A binder for this site on the Aspergillus 4a-hydroxytetrahydrobiopterin dehydratase must cover a largely helical surface where nonpolar side chains sit among acidic and basic ones. The chemical problem is to bury the greasy groups while leaving each charge a partner or access to water. All structures and effects described here come from computational prediction, and real binding may differ.

Target sequence: MASTNAAQWSEGTDHAEADPLLNTLLQQGWQLNDDANAIRKYFRFNTYTKVMDYANCIAIKSKRANHHSELTLKARSVTVLWTTHVPKGLSMKDLRMAEFCEMAAKEMVLAVEGGQEEECGPCGG

Starting binder, a nanobody: EVQLVESGGGVVQPGGSLRLSCVASRITVSGRFWAWYRQTPGNQRDWLATIISDDKPYYADSVKGRFTVSRDNAKNTVYLQMNSLRPEDTALYYCRDFPFDYWGQGTLVTVSS

Predicted starting complex, target first:
């Protein structure tokens, strides 16, 4: 039987701890990538100042945790992606940082609920 | 070691006001994120307010319009001005250097008739 949780966990991840947390994050709008080894979420903000405040908050926490995301910043949005490279996969660090991203969006910078991600991004520089 | 010391708590009647202070040592309050939380026995800490770059504040809905967060860089102090206090505001109040887990010891606010 196929697993009801399709995540590609980083080796050593405690599935009993990770599964409930991942399910909560998925309910909060996080999405697994095609390889199921990363989670990402699009956050919309009403002002560019909020975008930069949010991004700076995430960056400061990432440095303390020694775990870093991919951040894509646009005038009214931040897209955050968490994955673990060694061992490759989705880890508890990824999930805990996603939790922090939720807290920061709700308790600090007040992201807009339900903002829709744009489908077409610019070509990379 | 970073130390945060809250003060200014006390007993006040409903409708009253208090100003809480959080004095930081070994770090500056300027250019950082500072947050206030409160906690009642048996519950998790509730976020109240955060002050970030350019002294911009963010507030929880439960306190918006009644509480004001500010900072005084010369005194290395962050403030929480609490007006129109209600019995449900009774709690232990904490300040925090937000992205980090530096917390103060708390200062008790009791709102009762």
């Amino acid at each position: 039987m196929a697993s009801t949780n399709a995540a590609q966990w980083s080796e050593g991840t405690d599935h009993a701890e990770a599964d409930p947390l991942l399910n909560t994050l998925l309910q909060q709008g996080w999405q697994l990538n095609d390889d199921a080894n990363a989670i990402r979420k699009y956050f919309r903000f009403n002002t560019y100042t909020k975008v930069m405040d949010y991004a700076n908050c995430i960056a400061i926490k990432s440095k303390r945790a020694n775990h870093h995301s991919e951040l894509t910043l646009k005038a009214r949005s931040v897209t955050v992606l968490w994955t673990t490279h060694v061992p490759k996969g989705l880890s508890m660090k990824d999930l805990r940082m996603a939790e922090f991203c939720e807290m920061a969006a709700k308790e600090m910078v007040l992201a807009v609920e339900g903002g829709q991600e744009e489908e077409c991004g610019p070509c990379g520089g | 070691e970073v130390q945060l010391v809250e003060s200014g708590g006390g007993v006040v009647q409903p409708g009253g006001s208090l100003r809480l202070s959080c004095v930081a040592s070994r770090i500056t309050v300027s250019g950082r994120f500072w947050a206030w939380y409160r906690q009642t026995p048996g519950n998790q800490r509730d976020w109240l307010a955060t002050i970030i770059s350019d002294d911009k504040p963010y507030y929880a809905d439960s306190v918006k319009g009644r509480f004001t967060v500010s900072r005084d860089n010369a005194k290395n102090t962050v403030y929480l001005q609490m007006n129109s206090l209600r019995p449900e505001d009774t709690a232990l109040y904490y300040c925090r250097d937000f992205p980090f887990d530096y917390w103060g010891q708390g200062t008790l606010v009791t709102v009762s008739s």

Residues are numbered sequentially along each chain, not by an antibody scheme, and every substitution is in the binder. The starting design is the initial running best. Its F33 (CDR1) and F98 (CDR3) both rest on target C57 and M108, while its framework W47 and CDR2 T50 hydrogen-bond to the backbone of target E107.

The CDR2 mutant T50→Y + S53→K is a far poorer predicted binder than the start. Binder T50 normally pairs its backbone hydrogen bond with a contact to target M108, whereas binder S53 only grazes target D53. The mutant cannot be placed reliably, so its contacts are unknown. Tyrosine may be too bulky for the threonine's space, but the lysine could also be responsible.

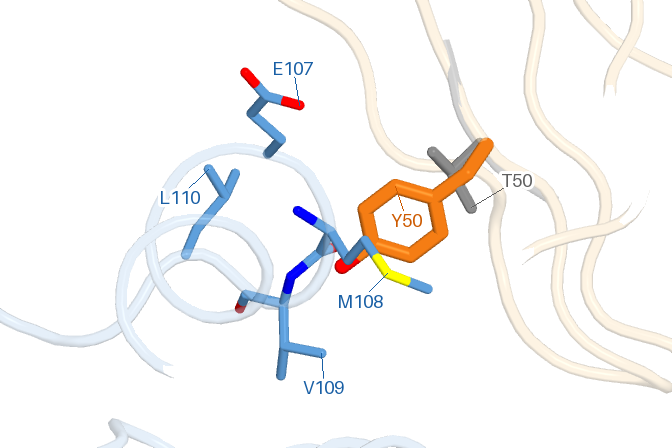
T50→Y laid onto the earlier pose near target E107, M108, V109 and L110, with the old side chain gray, the new one orange and target residues blue. These views use one predicted model apiece and draw its polar contacts as dashes; the text counts only contacts that most of the models share.

For F98→K + F100→L in CDR3, the predicted effect is strongly negative. Binder F98 covers target C57, F100, M103 and M108, and binder F100 leans against target I60 and R64. No trustworthy pose emerges without these rings. A lysine charge would plausibly be costly on so nonpolar a patch, although the leucine's share is unknown.

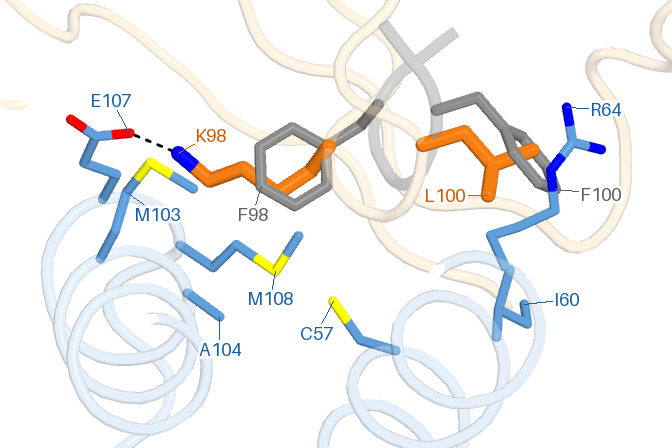
F98→K + F100→L with target C57, I60, R64, M103 and M108.

T50→K alone gives a much poorer predicted binder, again without a reliable pose. Lysine might seem a good partner for target E107, but the threonine bonds to that residue's backbone and sits against target M108. The position probably needs a short side chain, which would account for the tyrosine result too.

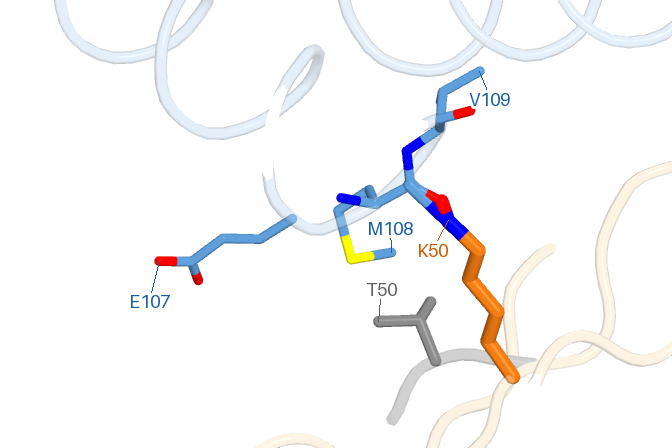
T50→K beside target E107, M108 and V109.

The predicted effect of Y58→F + F100→Y + D101→W is negative. In the running best, CDR2 Y58 lies across target K50, M108 and V109, while in CDR3, F100 meets target I60 and R64 and D101 brushes target K61. The mutant removes one hydroxyl, adds another and trades an acid for a large ring. Its pose is too uncertain to show which change matters.

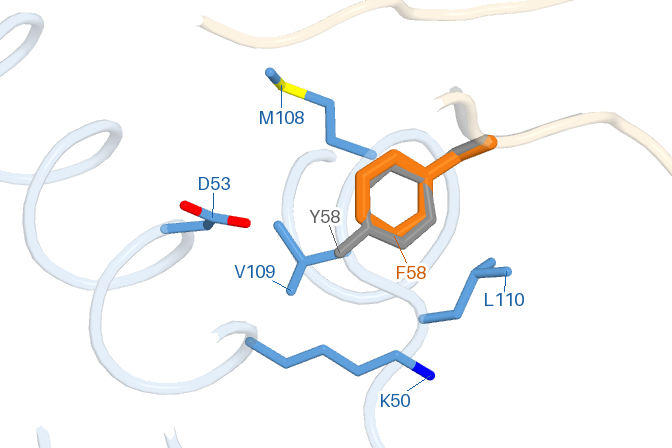
Y58→F laid onto the earlier pose near target K50, D53, M108 and V109.

Y58→H + F98→Q + Y102→Q is also a poorer predicted binder. Binder Y58 and F98 both cover target M108, while CDR3 Y102 lies just within reach of target R64. Smaller, more polar replacements presumably shield the nonpolar surface less well, but there is no dependable pose to confirm this.

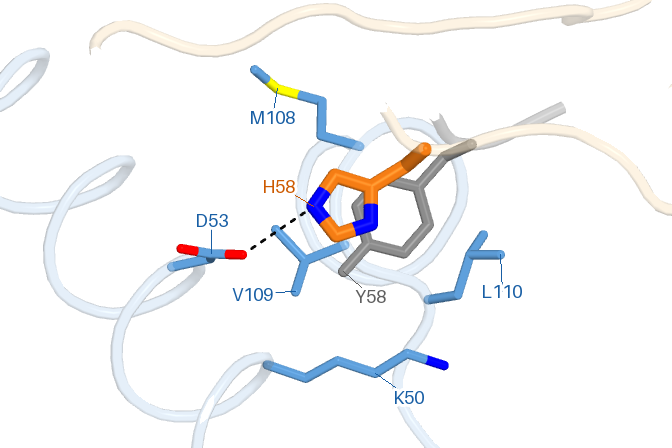
Y58→H with target K50, D53, M108 and V109.

With F33→W + D97→E, the predicted effect is positive. The larger CDR1 ring keeps the phenylalanine's contacts with target C57 and M108 and extends to target I60 and V109. Binder P99 also gains contact with target R64. Neither acid at CDR3 position 97 touches the target steadily, so wider coverage by tryptophan is the likelier explanation, though it is not isolated. Both substitutions enter the running best.

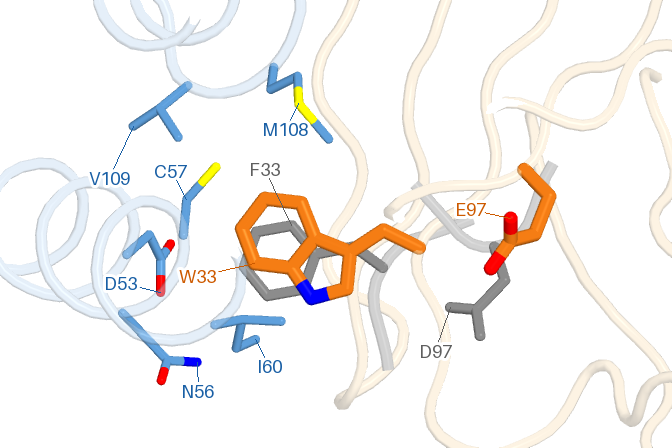
F33→W + D97→E with target C57, I60, M108 and V109.

Y59→T in CDR2 makes a better predicted binder and is carried forward. The tyrosine only skims target L110 and the threonine makes no lasting contact, so the benefit appears indirect. The pose shifts, and binder W33 leaves target V109 to lie against target D53 and N56, hydrogen-bonding to the aspartate. Binder K56 loses its contact with target T49 and its salt bridge to target D53.

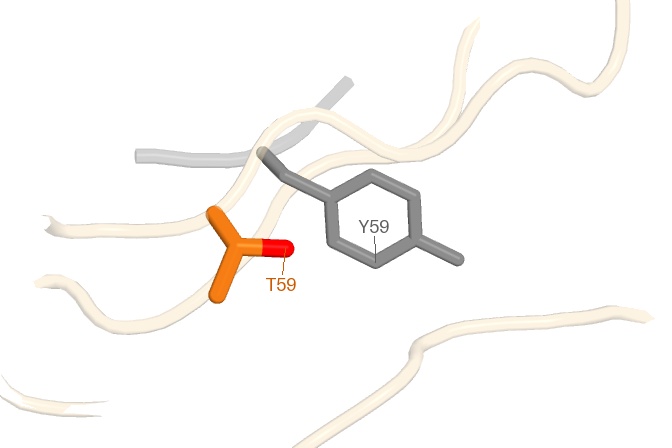
Y59→T, with no target residue close enough to be drawn.

I52→K has a large negative predicted effect relative to this new running best. The CDR2 isoleucine nestles among target K50, D53, M108 and V109, and the mutant has no reliable pose. Although the aspartate offers an opposite charge, a lysine here would probably crowd target K50 and bring charge onto a nonpolar surface.

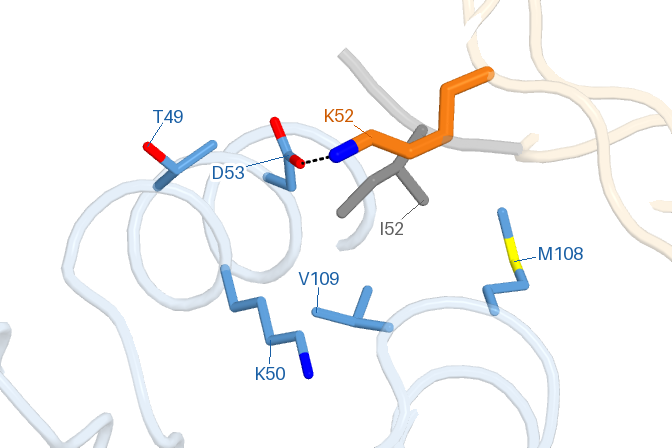
I52→K among target K50, D53, M108 and V109.

K56→N + P99→V is a poorer predicted binder. In CDR2, asparagine hydrogen-bonds to target D53 where lysine has no steady partner. In CDR3, valine keeps the proline's contacts with target I60 and K61 and adds a backbone hydrogen bond to K61, but lets go of target C57 and F100. Binder Y58 gains a hydrogen bond to target D53 while binder W33 and S53 lose theirs, so the new bonds may merely replace old ones.

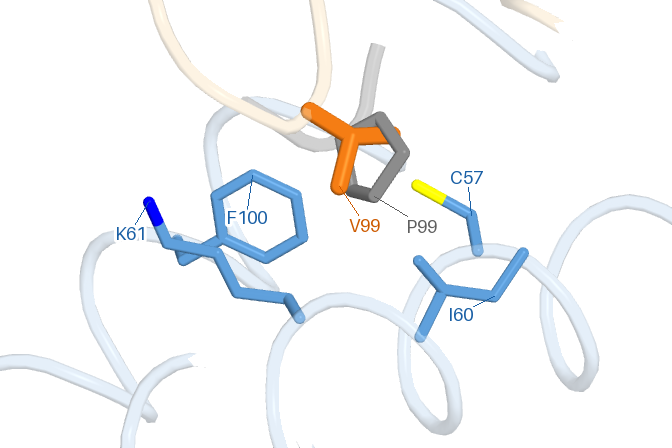
P99→V with target C57, I60, K61 and F100.

I52→V + E97→D + P99→V leaves predicted binding essentially unchanged, and the running best stands. The shorter side chain at binder position 52 retains only target M108, position 97 still has no steady contact, and binder V99 again forms its backbone bond to target K61. Binder Y58 takes over from W33 in bonding to target D53, while binder D54 comes near that like charge. Gains and losses seem to cancel.

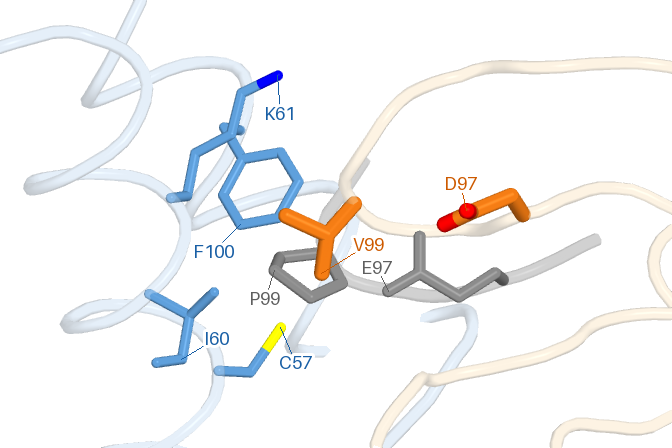
P99→V and E97→D with target C57, I60, K61 and F100.

The predicted effect of W33→F + F98→I + P99→A is strongly negative. Binder F33 cannot donate the tryptophan's hydrogen bond to target D53 and loses target M108. Binder I98 touches target F100 and M108 but gives up target M103 and E107. Binder A99 makes the backbone bond to target K61 yet releases target C57 and F100, and the salt bridge from binder R96 to target E107 disappears. Shrinking both aromatic residues together probably leaves the nonpolar patch poorly covered.

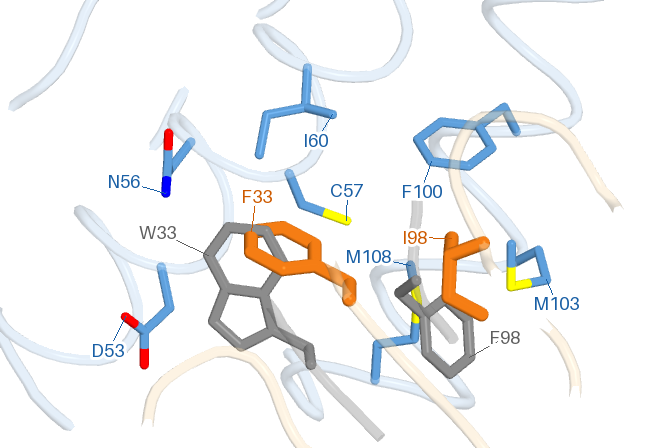
W33→F and F98→I with target D53, C57, I60, M103 and M108.

K56→N on its own yields a poorer predicted binder. The asparagine gains a hydrogen bond to target D53 and binder Y58 reaches target M108, while binder F100 loses target K61. These contacts do not clearly explain the decline, and they show that an added hydrogen bond need not help.

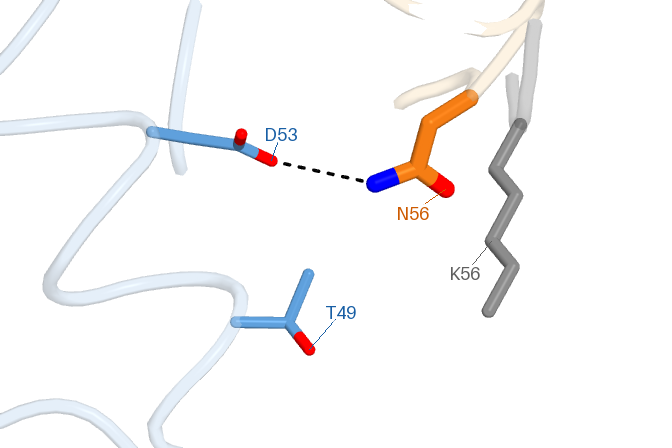
K56→N near target T49 and D53, with the old binder laid onto the new pose.

R96→V + P99→A + Y102→N, all in CDR3, is a far poorer predicted binder. Binder R96 lies along target M103 and forms a salt bridge with target E107, and binder Y102 hydrogen-bonds to target R64 in the running best. Neither replacement holds a steady contact, and binder A99 keeps only target K61. The pose shifts, plausibly because the loop loses several anchors at once.

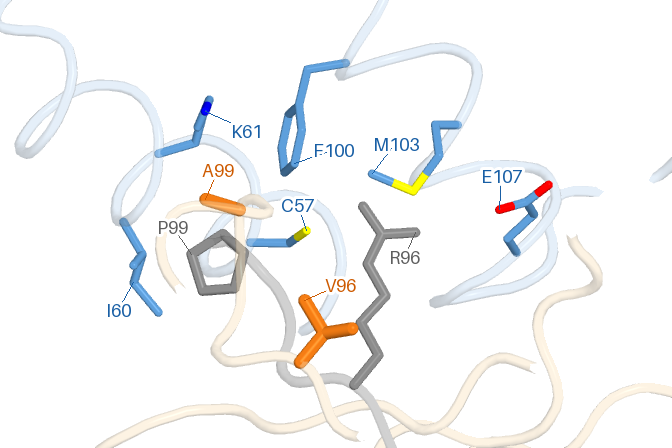
P99→A and R96→V with target I60, K61, M103 and E107.

For K56→N + T59→Y, the predicted effect is negative. Binder N56 bonds to target D53, and the restored tyrosine makes only glancing contact with target L110. Binder Y58 also bonds to target D53, as W33 and S53 cease to. The result agrees with the separate comparisons, which favor lysine and threonine in this setting.

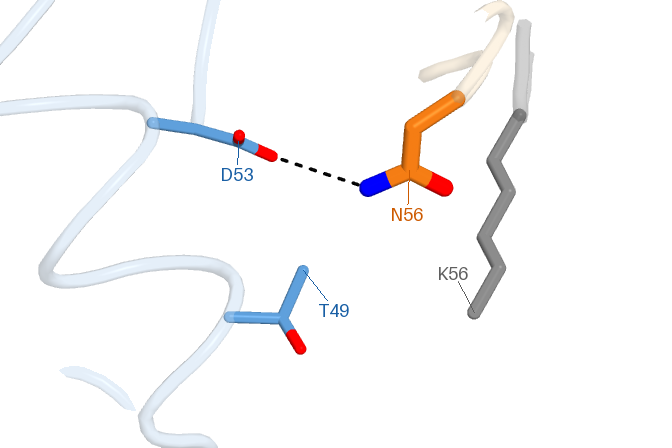
K56→N beside target T49 and D53, with the old binder laid onto the new pose.

I52→V + K56→N comes out as a poorer predicted binder. Binder V52 gives up the isoleucine's close fit and scarcely reaches target D53 and M108, while binder N56 only grazes target T49 and D53. Binder W33 loses target I60 and its hydrogen bond to target D53. The interface seems to loosen with little in return.

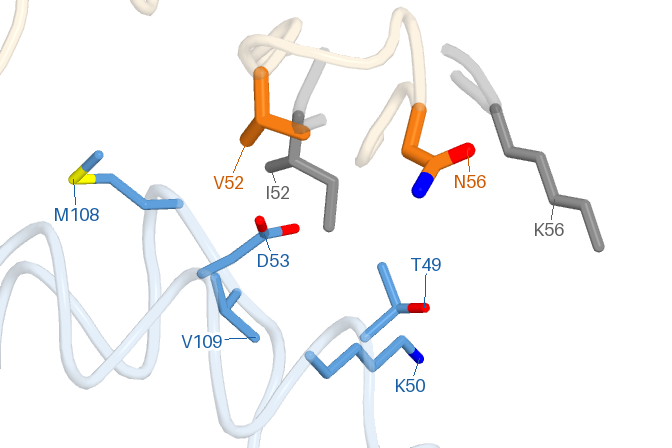
I52→V + K56→N with target T49, K50, D53, M108 and V109.

I52→V + K56→N + P99→V is a better predicted binder and becomes the running best. Binder V52 contacts target D53 and M108, though no longer K50 or V109. Binder N56 and Y58 both lie against target D53 and hydrogen-bond to it, replacing bonds from W33 and S53, even as binder D54 approaches the same acid. Binder V99 trades target C57 and F100 for the backbone bond to target K61. Since K56→N is unfavorable alone or with either valine singly, the benefit seems to need the combination, perhaps because it lets CDR2 settle more closely around the aspartate.

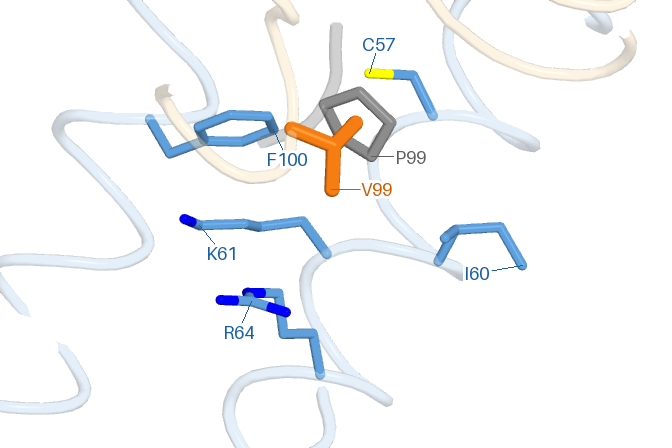
P99→V with target C57, I60, K61, R64 and F100.

T50→V + Y102→F has a negative predicted effect and is not kept. Each substitution removes a hydroxyl. Binder V50 matches threonine in size and still touches target M108, but cannot hydrogen-bond to the backbone of target E107. Binder F102 loses the tyrosine's faint contact with target R64. The missing hydrogen bond is the likelier cause, though the two changes are not separated.

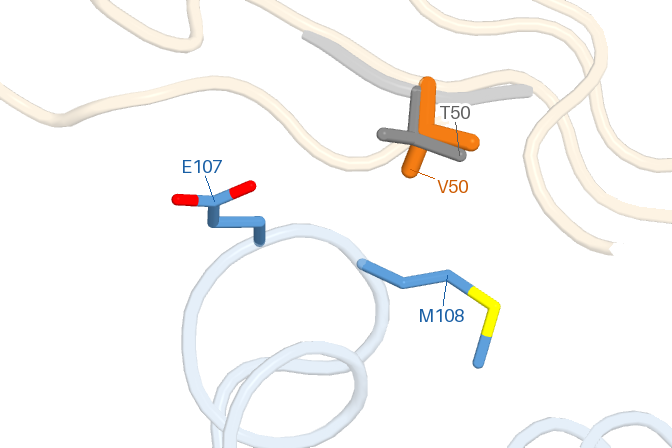
T50→V beside target E107 and M108.

The best design overall carries F33→W + I52→V + K56→N + Y59→T + D97→E + P99→V. It is a far better predicted binder than the start, and its interface is modelled with confidence.

Final sequence: EVQLVESGGGVVQPGGSLRLSCVASRITVSGRWWAWYRQTPGNQRDWLATIVSDDNPYTADSVKGRFTVSRDNAKNTVYLQMNSLRPEDTALYYCREFVFDYWGQGTLVTVSS

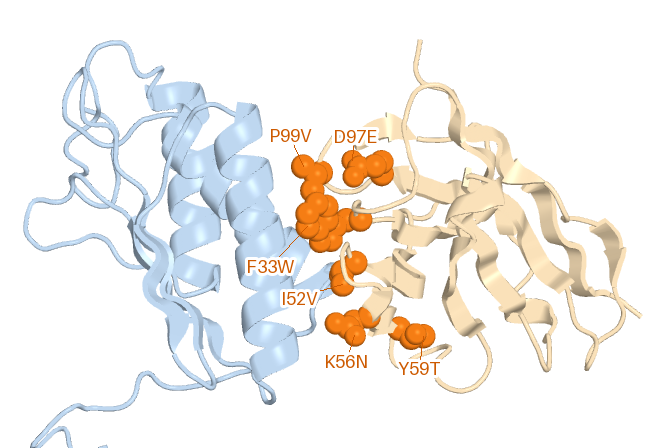
The whole final complex, with the target pale blue, the binder pale orange and side chains that differ from the start as orange spheres.

The predictions favor large aromatic side chains over the target's nonpolar patch of C57, I60, F100, M103 and M108, supplied by binder W33 and F98, with Y58 covering M108 and V109. Target E107 is best met through both its backbone, by binder W47 and the small hydroxyl-bearing T50, and its side chain, by binder R96 and framework Y37. Around target D53, the preferred arrangement is compact, nonpolar V52 with hydrogen-bond donors N56 and Y58, provided that V99 accompanies them against target I60 and K61. Binder F100 covers target R64, and threonine is favored over tyrosine at binder position 59 despite making no steady contact.

The predictions disfavor lysine at binder positions 50 and 52, even with target acids nearby. They also weigh against combinations that put bulk at position 50 or remove its hydroxyl, replace the ring at 98, or strip CDR3 of R96 and Y102. New hydrogen bonds to target D53 appear useful only when the surrounding residues also fit.